Substitutions in a nanobody modelled against a DUF2188 domain-containing protein

A helix-borne phenylalanine, set beside a leucine and several acidic side chains, was the most distinctive residue of the site on the target, a DUF2188 domain-containing protein. The rest of the site consisted mainly of β-strands and an adjoining loop.

Target sequence: MPKGIVLLATPEGWRHSVLTEDGGMHCGRLTDVSVNADPAEARAAAAATVAELAHDFHETRVDVTWNPPREPGSWTAQVTVAASSPNTFP

Starting nanobody sequence: EVQLVESGGGLVQPGRSLTLSCAASGFTVSTYVMGWYRQAPGKQRELVAAIKPQWDLYADSVKGRFTISRDNAKNSIYLQMNSLRPEDTALYYCAASKRLRRDMDYWGQGTQVTVSS

All structures and effects on binding described here were computed, and are best taken as plausible estimates rather than measurements.

Residues are numbered sequentially along each chain, not by an antibody scheme. In the starting model, the binder's CDR2 and the framework after it formed main-chain hydrogen bonds with target Met25, Cys27, Arg29 and Thr31. Binder Trp55 and Leu57 reached the target helix, while CDR3 lay against target Leu53, Asp56 and Phe57. Each variant was made from the running best, initially this starting design, and compared with it.

(1) K52R, in CDR2, was predicted to be damaging. Binder Lys52 formed a salt bridge with target Glu52, and arginine preserved it, but binder Trp55 no longer rested against that glutamate. The larger guanidinium group may have disturbed the neighboring packing while supplying the same charge.

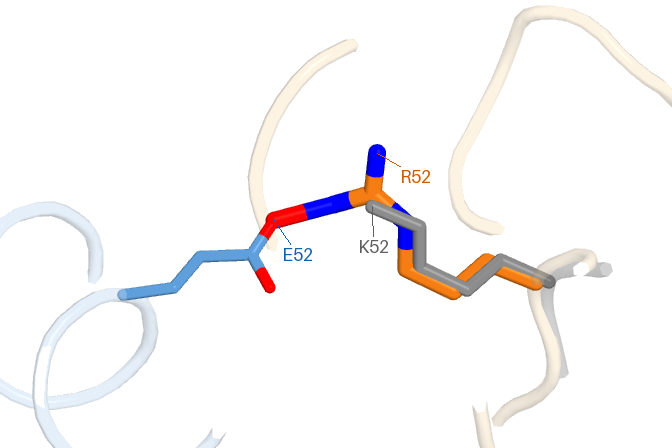
K52R beside target Glu52, with the old side chain in gray, the new one in orange and the target in blue. In every panel, a dashed line is a polar contact in that particular model; only those that persist from model to model count as bonds in the text.

(2) Predicted affinity decreased sharply with R102L, in CDR3. Binder Arg102 had lain against target Phe57, whereas the leucine variant could not be placed reliably on the target. Leucine is ordinarily a reasonable partner for an aromatic ring, so the contacts did not explain the loss.

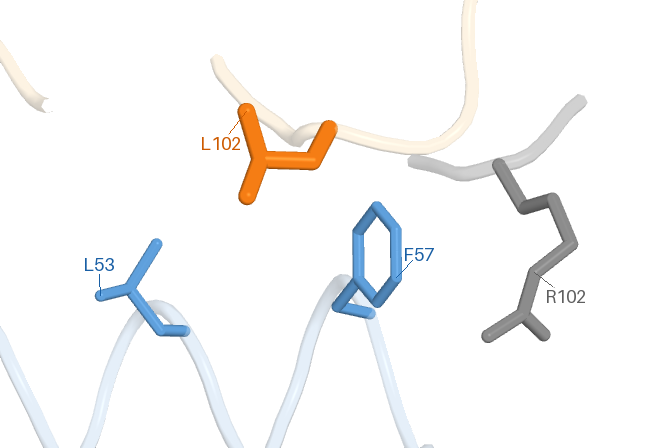
R102L overlaid on the earlier design's pose, with target Leu53 and Phe57.

(3) The CDR2 substitution Q54F was computed to be highly unfavorable. Binder Gln54 had made backbone hydrogen bonds with target Thr31 and leaned against target Asp32. With phenylalanine, no dependable complex emerged. A rigid, nonpolar ring was probably a poor match for this polar target loop.

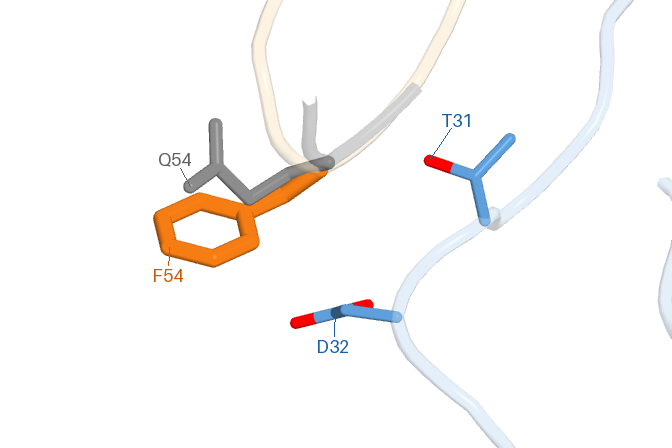
Q54F with target Thr31 and Asp32.

(4) P53N, also in CDR2, was far inferior by the score. Binder Pro53 had taken part in a backbone hydrogen bond with target Thr31, and the variant's binding mode was uncertain. Because proline restricts the main chain, it may have held CDR2 in a shape suited to the target.

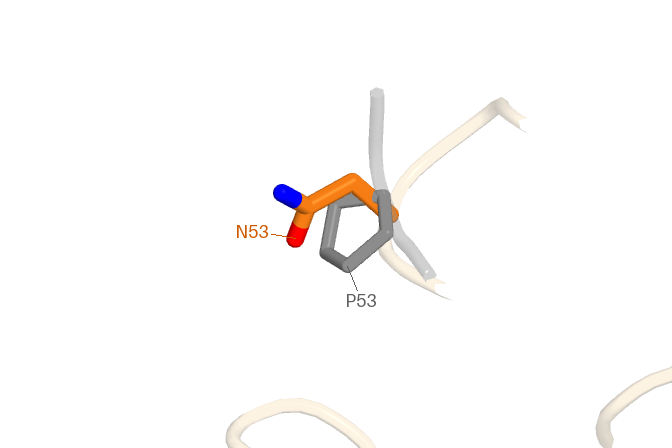
P53N overlaid on the earlier design's pose, with no target residue near enough to draw.

(5) Q54R was predicted to be severely damaging. The contacts of binder Gln54 with target Thr31 and Asp32 gave way to an unresolved interface, even though arginine could in principle pair with the aspartate. Together with Q54F, this suggested that the position had difficulty accommodating bulkier side chains, whether charged or nonpolar.

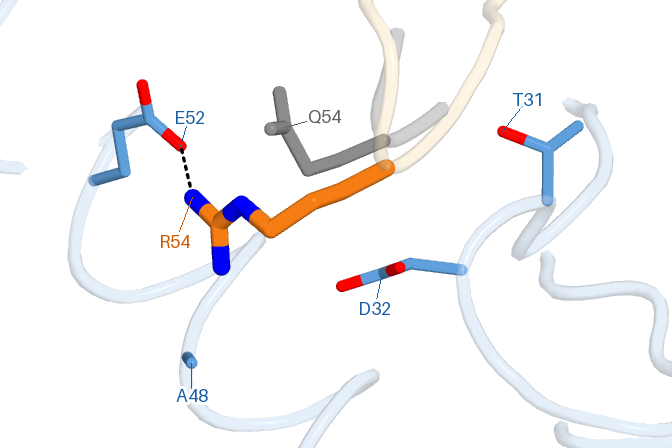
Q54R with target Thr31, Asp32, Ala48 and Glu52.

(6) With R99I, in CDR3, predicted affinity decreased. Binder Arg99 had both touched target Asp56 and formed a salt bridge with it. Isoleucine stayed in contact but could not pair with the charge, and binder Trp55 lost its packing against target Glu52. Placing a hydrocarbon where a cation had faced the acidic helix was a likely cause.

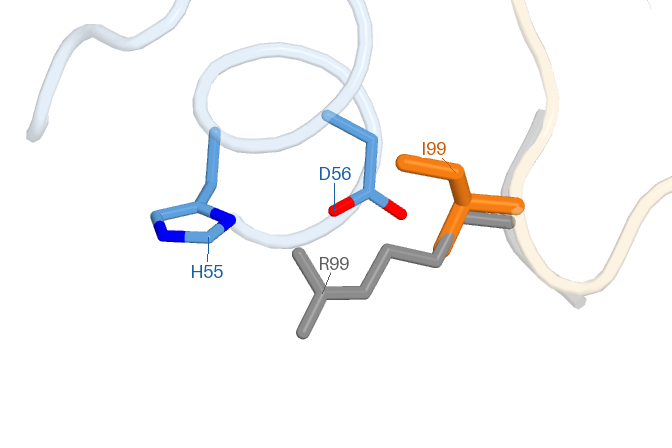
R99I with target His55 and Asp56.

(7) L57Y, in CDR2, was computed to be strongly unfavorable. Binder Leu57 had nestled among target His16, His26 and Leu53, where the strands met the helix. The tyrosine variant had no well-defined position on the target, perhaps because this recess was too small for a phenol ring.

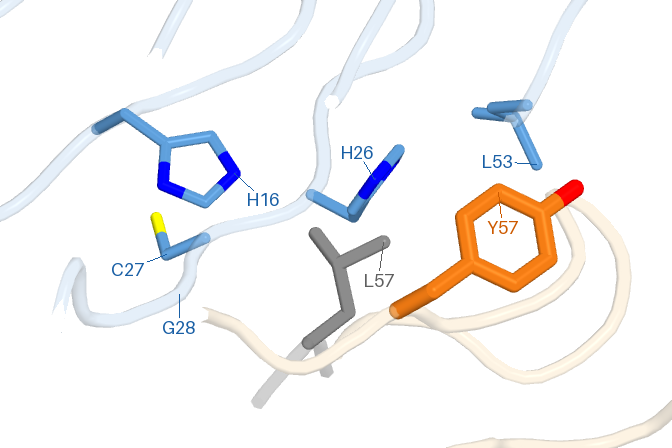
L57Y among target His16, His26, Cys27, Gly28 and Leu53.

(8) The paired CDR3 substitutions L100W and R101N greatly decreased predicted affinity. Binder Leu100 had made hydrophobic contact with target Leu53 and Phe57, while binder Arg101 only grazed target Asp56 and Phe57. No reliable arrangement was found for the variant. Crowding by the indole and loss of a positive charge were both plausible causes, and they could not be separated.

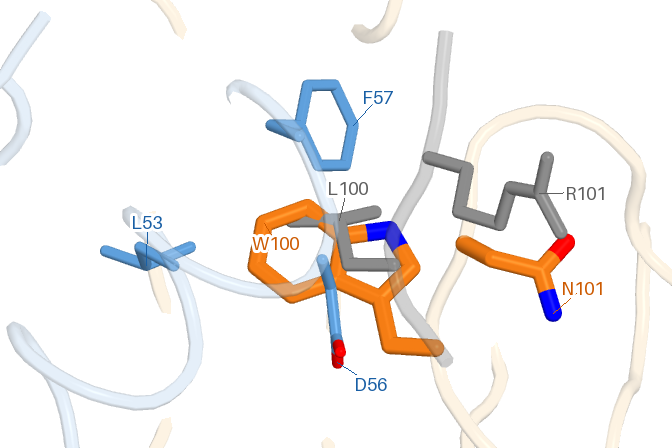
L100W and R101N with target Leu53, Asp56 and Phe57.

(9) A59V, at the end of CDR2, was predicted to be advantageous and became the running best. Binder Ala59 had scarcely reached target Met25 and His26, whereas valine sat against His26. Its additional methyl groups probably filled a small gap, and its preference for extended backbone may also have suited a segment running along a target strand.

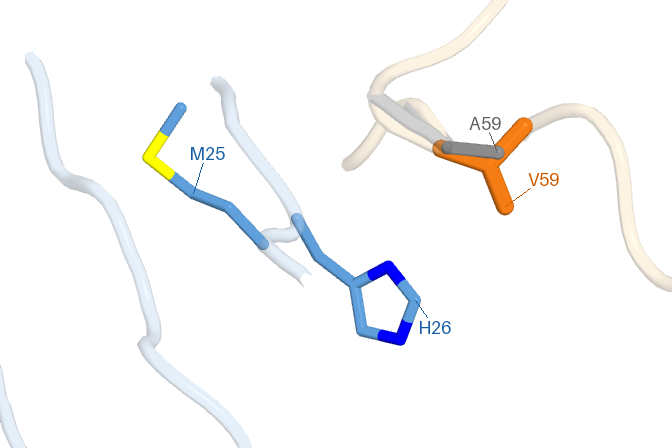
A59V with target Met25 and His26.

(10) Together, S97G and R102P in CDR3 were superior by the score, and both were carried forward with A59V. Binder position 97 had no persistent target contact as either serine or glycine. In the previous running best, binder Arg102 had lain against target Phe57 and hydrogen-bonded to its backbone. Proline kept only the packing, while binder Arg101 gained a hydrogen bond to the backbone of target Asp56. A flexible glycine and a constrained proline may have reshaped the loop in a way that leucine at 102 had not, although neither substitution could be credited alone.

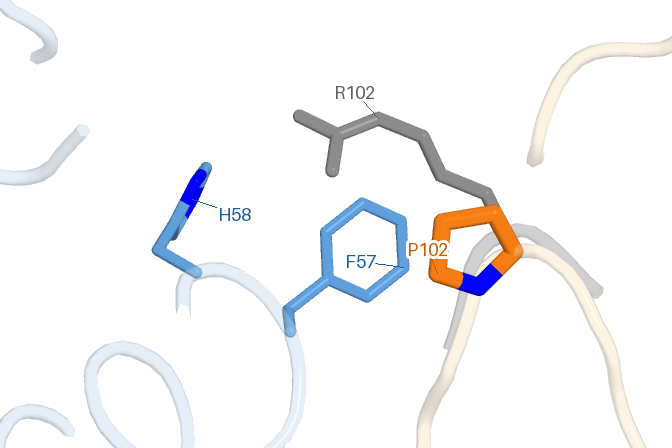
R102P with target Phe57 and His58.

(11) Combining W55F with the reversion V59A, both in CDR2, was computed to be very unfavorable. Binder Trp55 had lain across target Thr49, Glu52 and Leu53 and hydrogen-bonded to Glu52. Phenylalanine, which lacks the indole NH, kept the backbone bond with target Thr31 and the contact with Thr49, but otherwise turned to target His16 and Leu30. Binder Ala59 again made only glancing contact with the strand. Both changes probably contributed, since the reversion undid an earlier gain.

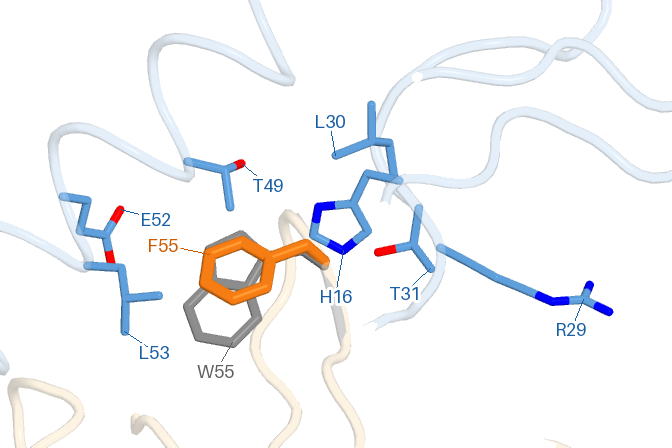
W55F with target His16, Arg29, Leu30, Thr31, Thr49, Glu52 and Leu53.

(12) W55V alone produced a large decrease in predicted affinity. In place of tryptophan's broad contact with the helix, valine merely brushed target Arg29, Thr31 and Thr49, and the nanobody shifted. Binder Pro53 lost its hydrogen bond with target Thr31, and binder Leu57 came away from target Cys27 and Leu53. The indole therefore appeared to anchor the surrounding CDR2 residues as well.

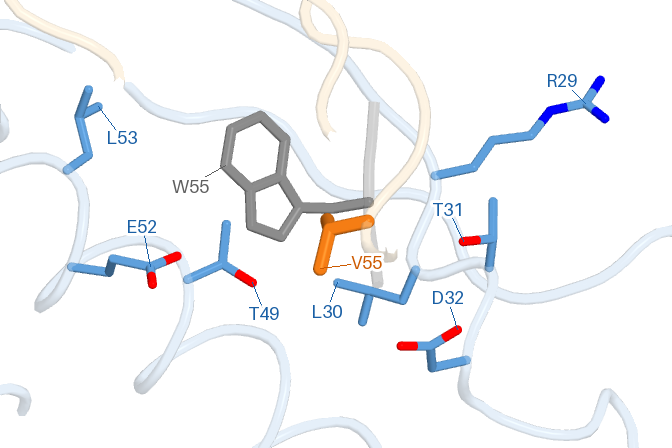
W55V with target Arg29 to Asp32, Thr49, Glu52 and Leu53.

(13) R99Y, in CDR3, was inferior to the running best by the score. In this background binder Arg99 touched target Asp56 without a salt bridge, and tyrosine did the same, so the contacts did not account for the difference. A general preference for positive charge near the acidic helix would fit both this result and R99I.

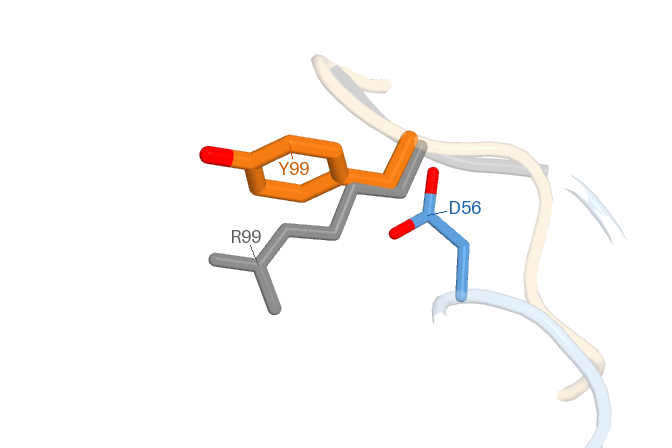
R99Y beside target Asp56.

(14) D56E, in the binder's CDR2, was predicted to be highly damaging. Binder Asp56 had engaged target Arg29 through packing, a salt bridge and hydrogen bonds to its main chain, and had made a backbone hydrogen bond with target His16. Glutamate retained the salt bridge and the main-chain pairing but lost the rest, touching target Thr31 instead. Binder Trp55, Leu57 and Val59 also lost contact with target Leu53, Cys27 and His26, respectively. One extra methylene seemed enough to misalign this closely fitted segment.

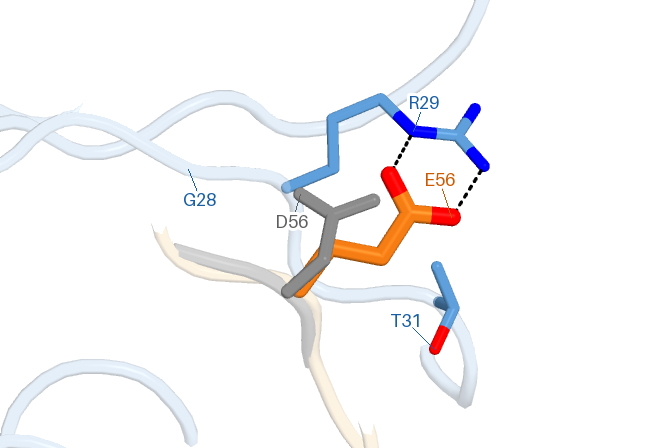
D56E with target Gly28, Arg29 and Thr31.

(15) Predicted affinity fell steeply when W55K in CDR2 was combined with L100I in CDR3. Binder Trp55 had covered part of the target helix and binder Leu100 had met target Phe57, but the variant could not be positioned with any certainty. Loss of the indole was a plausible cause in view of W55V, although the share due to isoleucine remained unknown.

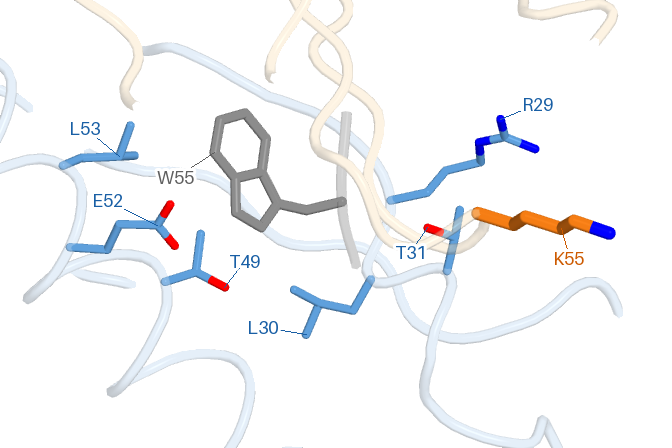
W55K overlaid on the earlier design's pose, with target Arg29 to Thr31, Thr49, Glu52 and Leu53.

(16) Y58W, in CDR2, was computed to be strongly unfavorable. Binder Tyr58 had paired with target Cys27 through the main chain. Tryptophan kept that bond and added packing against target Cys27 and Gly28. However, binder Leu57 separated from target His26 and Cys27, and binder Lys63 from target Cys27. The larger ring apparently made its own contacts at the expense of its neighbors.

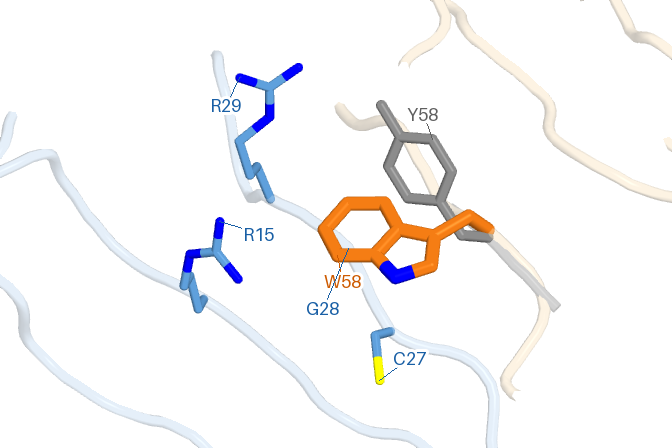
Y58W with target Arg15, Cys27, Gly28 and Arg29.

(17) Q54G, in CDR2, decreased predicted affinity. Glycine preserved the backbone hydrogen bonds with target Thr31 but had no side chain to lay against target Asp32. Binder Pro53 lost its bond with Thr31, and binder Trp55 exchanged its packing against target Glu52 and Leu53 for Leu30. A new contact between binder Leu47 and target Phe57 did not compensate. Glutamine may have steadied the loop without the bulk of phenylalanine or arginine.

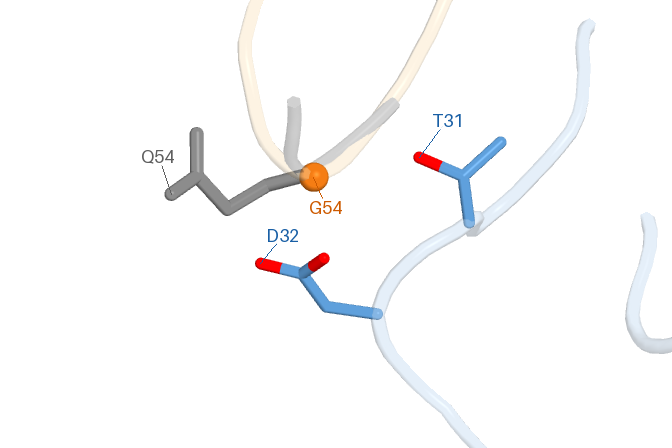
Q54G with target Thr31 and Asp32.

(18) Y58L, in CDR2, was computed to be favorable and was retained. Leucine kept the main-chain bond with target Cys27. In the binder framework, Leu47 gained contact with target Phe57, while Asp60 met target Gly24 and replaced its main-chain pairing with target Met25 by another hydrogen bond to that residue's backbone. Binder Leu57 lost contact with target Leu53. Given the opposite result with tryptophan, a smaller side chain may have let the framework settle closer to the target.

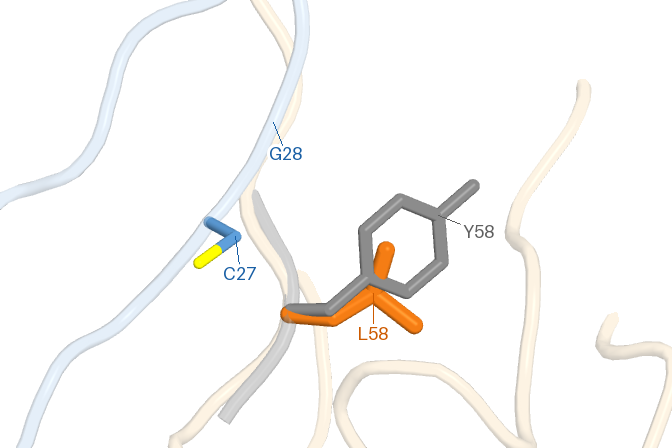
Y58L with target Cys27 and Gly28.

The best design overall was variant 18, which carried Y58L, A59V, S97G and R102P. It was far superior to the starting design by the score, and its interface was predicted with confidence.

Final nanobody sequence: EVQLVESGGGLVQPGRSLTLSCAASGFTVSTYVMGWYRQAPGKQRELVAAIKPQWDLLVDSVKGRFTISRDNAKNSIYLQMNSLRPEDTALYYCAAGKRLRPDMDYWGQGTQVTVSS

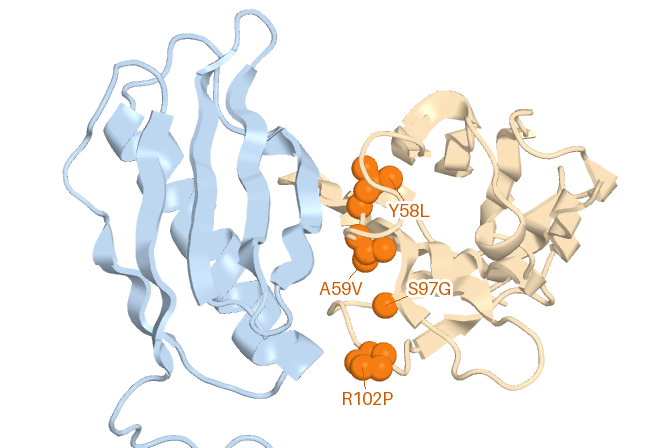
The whole final complex, with the target in pale blue, the binder in pale orange and the side chains that differ from the start as orange spheres.

For this target, the predictions favored a binder whose CDR2 paired its backbone with the target strand and loop from Cys27 to Asp32. Within that segment they favored binder Trp55 lying across the helix and a short acidic side chain, binder Asp56, against target Arg29. Supporting roles went to binder Lys52 opposite target Glu52, a rigid Pro53 and a medium-sized polar Gln54. Along the strand, aliphatic side chains of moderate size were preferred, namely binder Leu57, Leu58 and Val59.

Around target Phe57, the favored design supplied nonpolar contact from binder Leu47, Leu100 and Pro102, the proline having been tested only together with Gly97. Positive charge suited the nearby acids, with binder Arg99 and Arg101 forming modelled salt bridges to target Asp56 and Glu59. The predictions argued against larger aromatic rings at binder positions 54, 57 and 58, against replacing Pro53 or Trp55, and against removing the charge at 99 or placing leucine at 102. They also disfavored the charge-preserving substitutions K52R and D56E, so side-chain length and shape appeared to matter even where the charge already matched.